Recognition of a DUF1491 protein by an antibody Fv

The target is a DUF1491 domain-containing protein from Alphaproteobacteria, possibly one domain of a longer chain. Its site spans strands, neighbouring loops and helices, and mixes nonpolar side chains with charged ones. All structures here are computed, and each effect on binding is a prediction from a modelled interface, with nothing measured.

Target sequence: MVEKRLKTYIWVQSQQWRCTQLNLPIYVLHKGEESAGSVIIKIVLPDGRCKIFSQVREANGIPAWQSWSQDKSPVEEGHADDYVGRRLKIDPDLWVLEIEDPKGLYEFDGKIV

Starting Fv: VH: EVQLVESGGGLVQPGGSLRLSCAASGFTSSLLQAHWVRQAPGKGLEWVASIWIYSGSASYADSVKGRFTISADTSKNTAYLQMNSLRAEDTAVYYCARLSVSRKFYWGQGTLVTVSS VL: DIQMTQSPSSLSASVGDRVTITCRASQSINNGLAWYQQKPGKAPKLLIYSAYRLASGVPSRFSGSRSGTDFTLTISSLQPEDFATYYCQQRLTNPWTFGQGTKVEIK

Backbone model:
Amino acid sequence: MVEKRLKTYIWVQSQQWRCTQLNLPIYVLHKGEESAGSVIIKIVLPDGRCKIFSQVREANGIPAWQSWSQDKSPVEEGHADDYVGRRLKIDPDLWVLEIEDPKGLYEFDGKIV
Amino acid sequence: EVQLVESGGGLVQPGGSLRLSCAASGFTSSLLQAHWVRQAPGKGLEWVASIWIYSGSASYADSVKGRFTISADTSKNTAYLQMNSLRAEDTAVYYCARLSVSRKFYWGQGTLVTVSS
Amino acid sequence: DIQMTQSPSSLSASVGDRVTITCRASQSINNGLAWYQQKPGKAPKLLIYSAYRLASGVPSRFSGSRSGTDFTLTISSLQPEDFATYYCQQRLTNPWTFGQGTKVEIK
């Protein structure tokens, strides 16, 4: 991948393709701004608990992923959904993806901070 | 507890207009999408339009493009379908459907639109 | 647009029968497939979402499966309340598209 940032909708399409190849269900829960909208990923675990990751950039401009839970532990789906709802009220340009990943196969394309 | 209530249906002449409403109440999670799905008498389900509530991005079936407009008012938790230039083939029960952030999908009970001379 | 080809268009069955309904997508939709039950005069009721996940309150005699772009709804032992019309729907992309329906009738 070149250093230039992909438009968000193209990046989302690439994730849909990756998840299809890994046989992971992926859903677009909210379609945000096509070019520059930021992304939140909700990972659903077998027990129904979730992890939430927000797309961020580090000071050097390198893309990274920030876990909502500081210790990176799963949270209850209701709490995750409330958080997503609050984020969308503030920033309707966000994309929200949900990935069901019972075997831990999904790999983020950047550092988790 | 959770309810989707459609209203605004009725009898209208060809070329006329109607505005349907879909009011949501009792929901504890955010609603992310609104959809209108119609069913002509004795026929199957046909998707009509959808809107992403927060971004305002809307999509339409080819059969209604240019005639129908979907919209939403997040403060009233209500979605609308403005139907203009109505035709006899638009006669149907119109269902509102809503997607929540928890991926649950809810249906209203429908409102009948009859387009007849 | 993604075409959903549903078969059969109708079937006759007796209480206790195993019923299988199929739906084929014209292109990959991952698991973005839902199944609905509709009785006359009523709104559609969600049975299966994400191809195989049972909606809340739906009896375990209903199940969904996927093989590539082919999706199957199975009713393992048909009950009197199961005589209805069933629809598949892809929910991956707009426009959403439905199969044309399968009417399950009393034999």

Numbering is sequential along each chain. Binder residues carry the label VH or VL, and unlabelled residues belong to the target. At the outset, the second VH loop lies against Val28 to Lys31, the third reaches Asp81, Val84, Glu98 and Glu100, and VL meets Leu24, Pro25, Tyr27 and Glu100. Each mutant is made from, and compared with, the best design so far, called the incumbent.

The first mutant has proline in place of VH Tyr54 and glycine in place of VL Asn30. Binding, given these mutations, is predicted to stay about level. Proline keeps the tyrosine's contacts with His30, Leu88 and Pro92 but loses Lys89, and glycine gives up a hydrogen bond to the Leu24 backbone. New contacts may compensate: VH Leu32 reaches Leu88, and VH Gln33 bonds to the backbone of Val28 and Leu29. The starting design remains the incumbent.

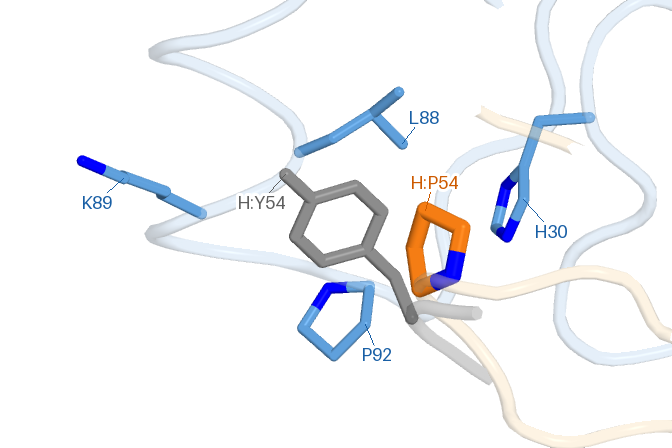
Proline in place of VH Tyr54 near His30, Leu88, Lys89 and Pro92, with the old side chain gray, the new one orange and target residues blue. These views use one predicted model apiece and draw its polar contacts as dashes; the text counts only contacts that most of the models share.

Next come serine in place of VH Gln33 and aspartate in place of VH Ser57. Predicted binding goes up. VH position 33 has no steady contact before or after. VH Ser57 only grazes Lys31, whereas the aspartate rests against it and forms a salt bridge, despite the like charge of nearby Glu34. This pairing is the likelier source of the gain, though it is not tested alone. Both mutations enter the incumbent.

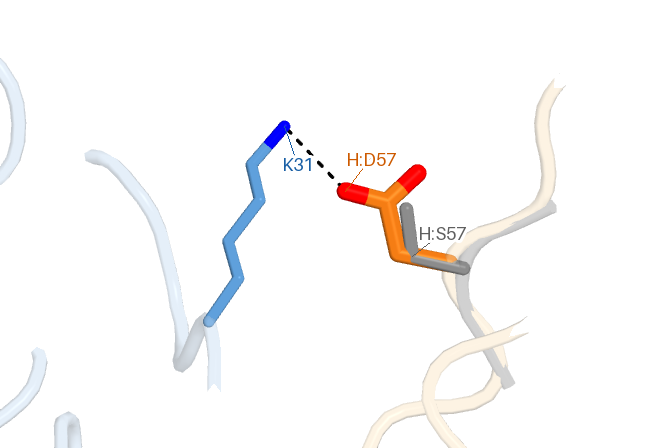
Aspartate in place of VH Ser57, beside Lys31.

Another mutant has glycine in place of VH Tyr54, aspartate in place of VL Asn30 and phenylalanine in place of VL Ser50. On this prediction, they make binding far weaker. The Fv finds no reliable placement, so new contacts cannot be read. The mutations remove the ring lying on His30, Leu88, Lys89 and Pro92 and replace side chains that hydrogen-bond to Thr20 and Tyr27. Any of these could matter, and none is kept.

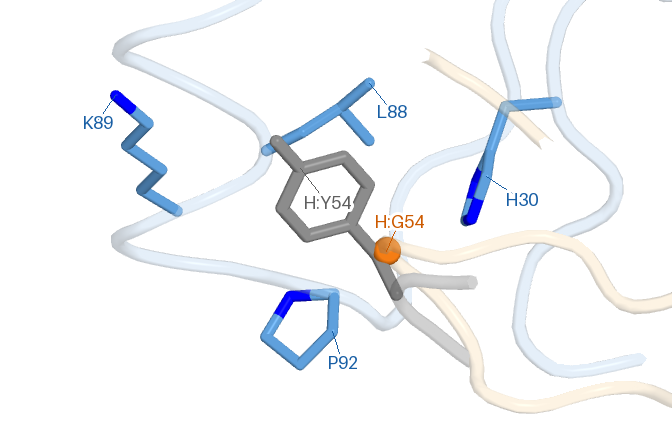
Glycine in place of VH Tyr54, laid onto the incumbent's pose, with His30, Leu88, Lys89 and Pro92.

With isoleucine in place of VH Leu32, leucine in place of VH Val101 and serine in place of VL Tyr52, the expectation is that binding strengthens. Isoleucine preserves the contact with Leu29, while serine forfeits a hydrogen bond to Glu100. The new leucine retains Asp81 and Val84, extends to Leu29 and bonds through its backbone to Lys42. Fuller coverage of this largely nonpolar patch plausibly outweighs the lost bond. All three are carried forward.

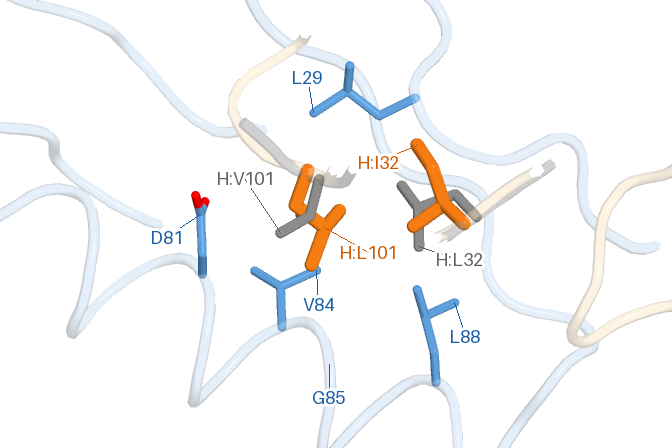
Leucine in place of VH Val101 and isoleucine in place of VH Leu32, with Leu29, Asp81, Val84 and Leu88.

Given leucine in place of VH Tyr54 and aspartate in place of VL Ser50, binding is predicted to drop. The leucine holds Leu88 but lets go of Lys89 and Pro92. The aspartate keeps the hydrogen bond to Tyr27 and presses against that residue, but brings negative charge close to Glu100. Lost packing and repulsion are both possible costs, and the incumbent stands.

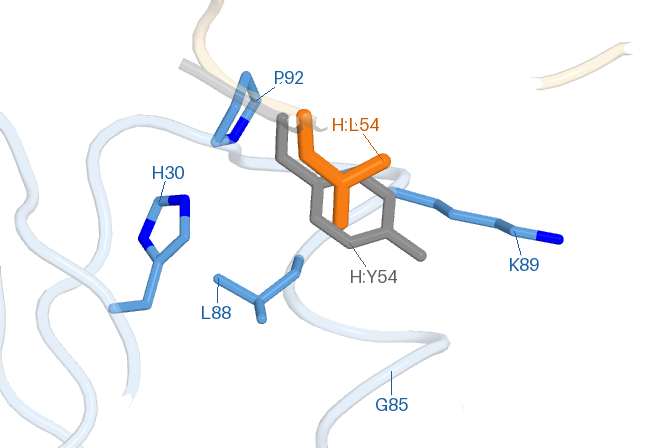
Leucine in place of VH Tyr54, with His30, Leu88, Lys89 and Pro92.

The next mutant has alanine in place of VH Ser55, phenylalanine in place of VH Leu101 and arginine in place of VL Asn30. Computed binding goes down sharply. No dependable arrangement of the complex emerges. The serine and asparagine touch the target only lightly in the incumbent, whereas the leucine sits against Leu29, Asp81 and Val84. A rigid aromatic ring may fit poorly there, although its effect cannot be separated from the others. The mutant is set aside.

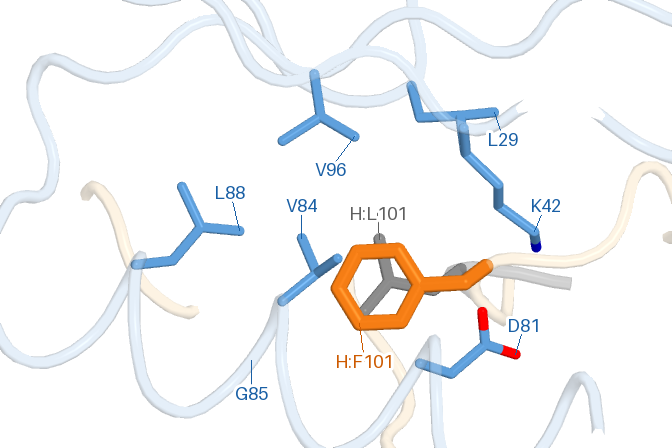
Phenylalanine in place of VH Leu101, with Leu29, Lys42, Asp81 and Val84.

Alanine in place of VH Ser55 returns, now with tyrosine in place of VL Asn30. On this prediction, the pair makes binding weaker. The serine brushes His30, Lys31 and Pro92, but alanine only His30. The asparagine skirts Thr20 and Leu24 to Ile26, but tyrosine only Thr20. VH Trp52 also loses its packing against Lys31. Small polar residues may suit these margins better than their light contacts suggest. Neither mutation is retained.

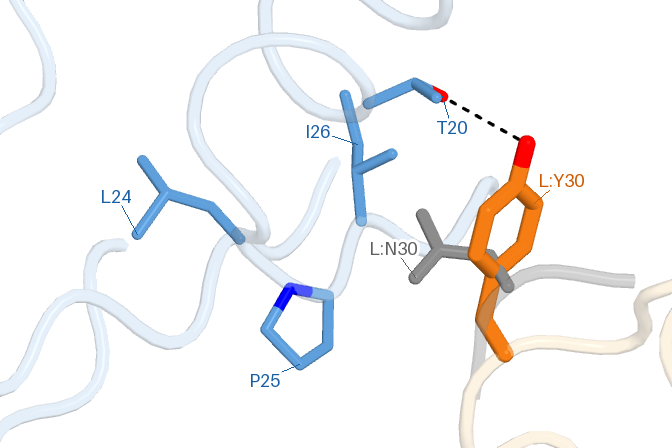
Tyrosine in place of VL Asn30, with Thr20, Leu24, Pro25 and Ile26.

Leucine in place of VH Ser55 and aspartate in place of VH Ser102 are expected to weaken binding greatly. The leucine finds a contact with Gly32. VH Ser102 lies against Glu77 and bonds through its backbone to Asp81, but the aspartate merely grazes Asp81. A carboxylate is probably unwelcome beside these acidic residues, and the bulkier leucine may add to the cost. The incumbent is unchanged.

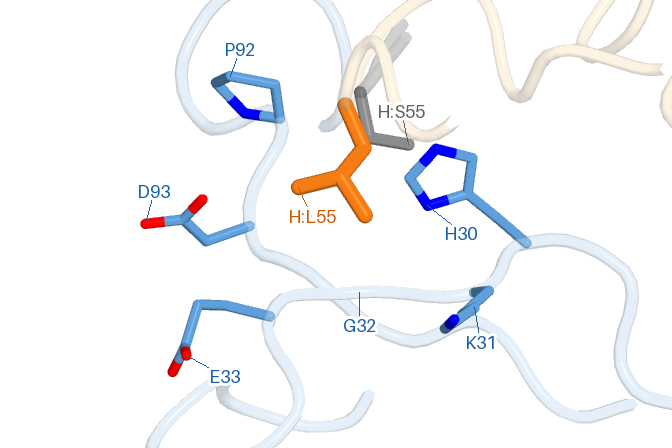
Leucine in place of VH Ser55, with His30, Lys31, Gly32 and Pro92.

Given valine in place of VH Ile32 and leucine in place of VH Phe105, binding is predicted to rise. The valine exchanges packing on Leu29 for glancing contacts with Leu29, His30 and Leu88, and VH position 105 has no steady contact in either form. These direct contacts do not explain the gain. VH Ser55, however, now hydrogen-bonds with His30 and the Lys31 backbone, so the smaller side chains may let its loop settle more favorably. This mutant becomes the incumbent.

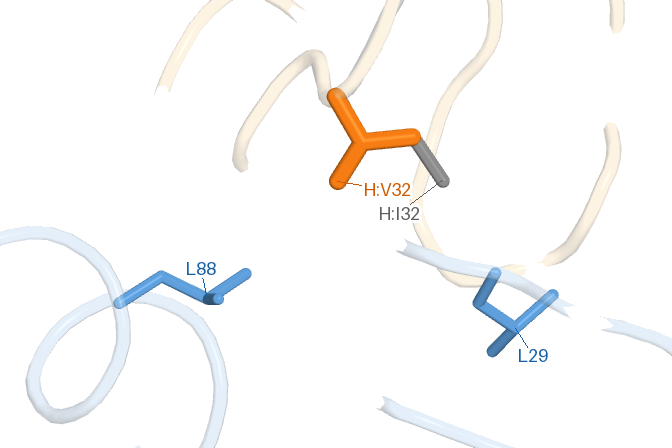
Valine in place of VH Ile32, with Leu29 and Leu88.

Three starting residues are then restored: leucine in place of VH Val32, serine in place of VH Asp57 and valine in place of VH Leu101. Predicted binding goes down. The Lys31 salt bridge disappears, VH position 101 loses Leu29 and Lys42, and VH Ser55 loses its bond to His30. Firmer contacts from VH Leu32 to Leu29, VL Asn30 to Thr20 and VL Ser50 to Tyr27 apparently fail to compensate. The incumbent holds.

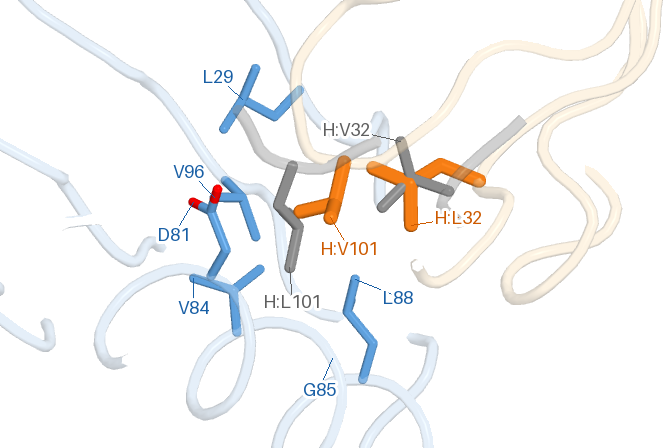
Valine in place of VH Leu101 and leucine in place of VH Val32, with Leu29, Asp81, Val84 and Leu88.

Another mutant carries asparagine in place of both VH Tyr54 and VH Ser102. On this prediction, binding becomes much weaker. At VH position 102, light contacts with Lys42, Glu77 and Asp81 persist. At VH position 54, the small polar amide only skims the surface that tyrosine covers, which seems the likelier cost. The backbone bonds from VH Ser55 to His30 and VH Leu101 to Lys42 also vanish. The mutant is discarded.

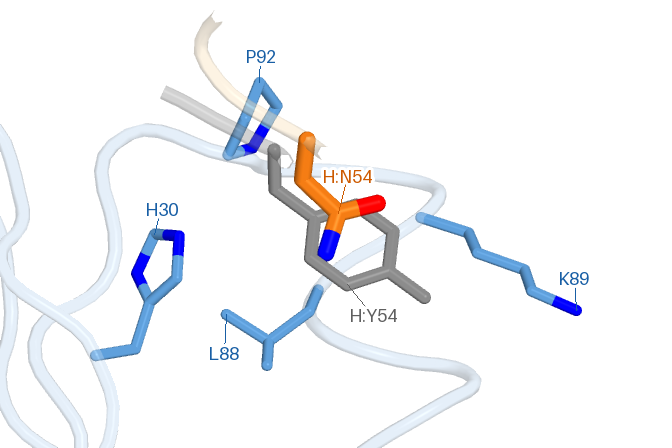
Asparagine in place of VH Tyr54, with His30, Leu88, Lys89 and Pro92.

With leucine in place of VH Tyr54 and lysine in place of VH Arg103, the expectation is that binding weakens. Leucine keeps Leu88 and Pro92 but misses His30 and Lys89. The arginine's broad guanidinium group bridges Glu98 and Glu100, whereas lysine pairs only with Glu98, though it still lies along Tyr27 and Leu29. The backbone bonds to His30 and Lys42 are again lost, and the incumbent stays.

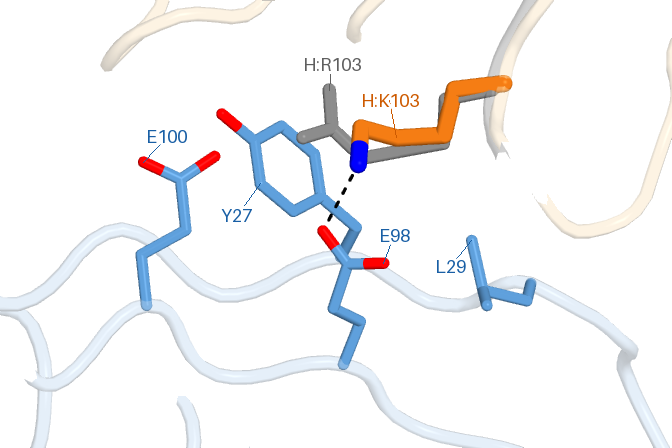
Lysine in place of VH Arg103, with Tyr27, Leu29, Glu98 and Glu100.

Given methionine in place of VH Val32 and arginine in place of VH Leu101, binding is predicted to drop steeply. The model cannot place the Fv with confidence. Despite nearby Asp81, a long charged side chain may be ill suited to covering Leu29 and Val84, and methionine could also crowd its surroundings. Neither mutation goes forward.

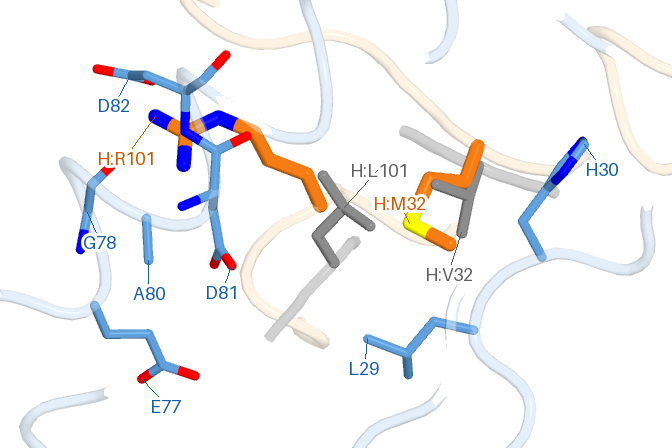
Arginine in place of VH Leu101 and methionine in place of VH Val32, laid onto the incumbent's pose, with Leu29, His30, Glu77 and Asp81.

Lysine in place of VH Arg103 is next combined with aspartate in place of VL Ser50. Computed binding stays roughly where it was. Lysine again keeps Tyr27, Leu29 and Glu98 without bridging to Glu100. The aspartate sits near Glu100, and VL Arg53 loses its salt bridge there, so pairing with this glutamate appears dispensable. Each mutation fared worse alongside VH Leu54, which points to that leucine as the main cost in those mutants. The incumbent remains.

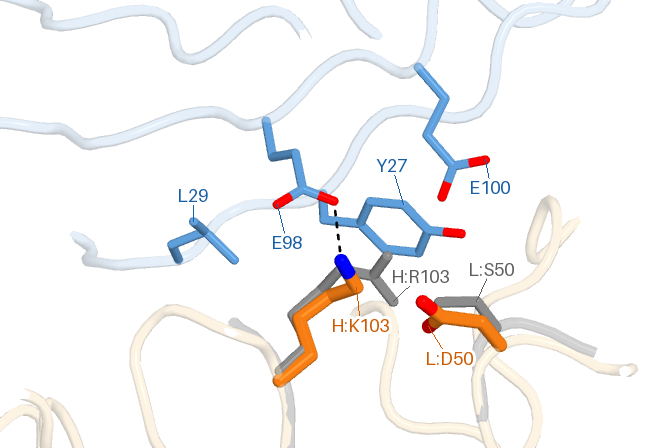
Lysine in place of VH Arg103 and aspartate in place of VL Ser50, with Tyr27, Leu29, Glu98 and Glu100.

A further mutant has alanine in place of VH Leu101 and serine in place of VL Asn31. On this prediction, they make binding far weaker. The serine keeps Pro25 and adds a backbone hydrogen bond to Tyr27. Alanine retains Asp81 and the backbone bond to Lys42 but cannot reach Leu29 or Val84. Leaving these nonpolar residues uncovered is the probable cause, and the mutant is dropped.

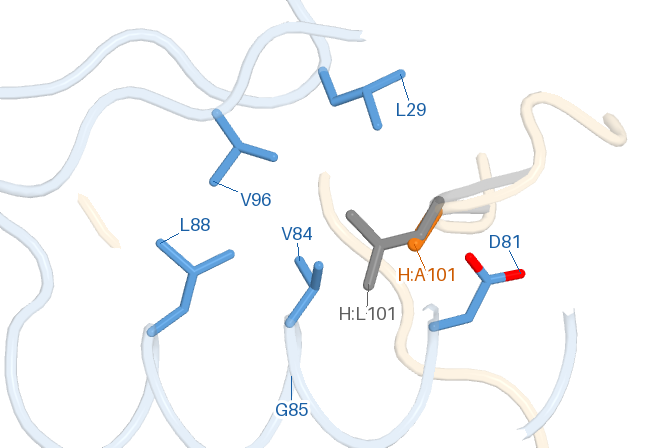
Alanine in place of VH Leu101, with Leu29, Asp81, Val84 and Leu88.

Tyrosine in place of both VH Trp52 and VL Leu92 is expected to strengthen binding. The VH tyrosine keeps His30 and Lys31 while giving up Leu29. The VL tyrosine lightly touches Gln16, Thr20 and Ile26, where leucine has no steady contact. The wider reach may help, but these contacts leave the gain largely unexplained. Both mutations are adopted.

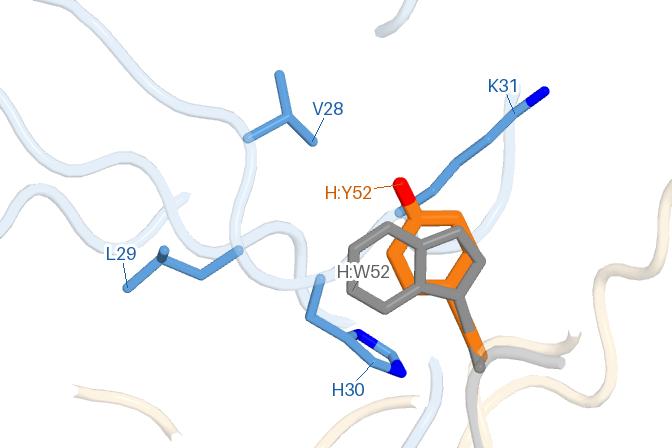
Tyrosine in place of VH Trp52, with Val28, Leu29, His30 and Lys31.

This mutant is the best design overall, with a confidently modelled interface and predicted binding far better than at the start. It differs from the starting Fv by VH Val32, Ser33, Tyr52, Asp57, Leu101 and Leu105, and by VL Ser52 and Tyr92.

Final Fv: VH: EVQLVESGGGLVQPGGSLRLSCAASGFTSSLVSAHWVRQAPGKGLEWVASIYIYSGDASYADSVKGRFTISADTSKNTAYLQMNSLRAEDTAVYYCARLSLSRKLYWGQGTLVTVSS VL: DIQMTQSPSSLSASVGDRVTITCRASQSINNGLAWYQQKPGKAPKLLIYSASRLASGVPSRFSGSRSGTDFTLTISSLQPEDFATYYCQQRYTNPWTFGQGTKVEIK

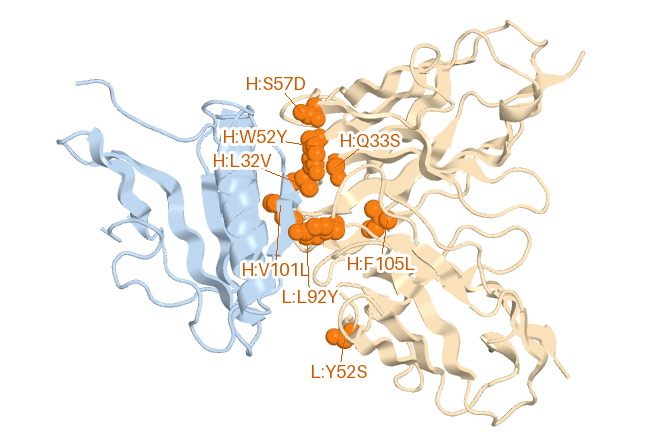
The final complex, with the target pale blue, the binder pale orange and side chains that differ from the start as orange spheres.

The predictions favor a binder that covers two largely nonpolar patches and pairs with the charges beside them. Leu29 and Val84 appear to want a medium aliphatic side chain at VH position 101, best supplied by leucine. His30, Leu88, Lys89 and Pro92 favor a ring at VH position 54, with tyrosine retained and proline tolerated in one combination. Lys31 suits aspartate at VH position 57 and an aromatic ring at VH position 52. Tyr27, Leu29 and Glu98 suit a long cationic residue at VH position 103. Small polar residues, VH Ser55 and VL Asn30, provide hydrogen bonds at the margins.

The predictions discourage alanine, phenylalanine or arginine at VH position 101, glycine, asparagine or leucine at VH position 54, nonpolar replacements for VH Ser55, and an acid at VH position 102 near Glu77 and Asp81. Because every mutant combines mutations, each of these preferences remains an inference.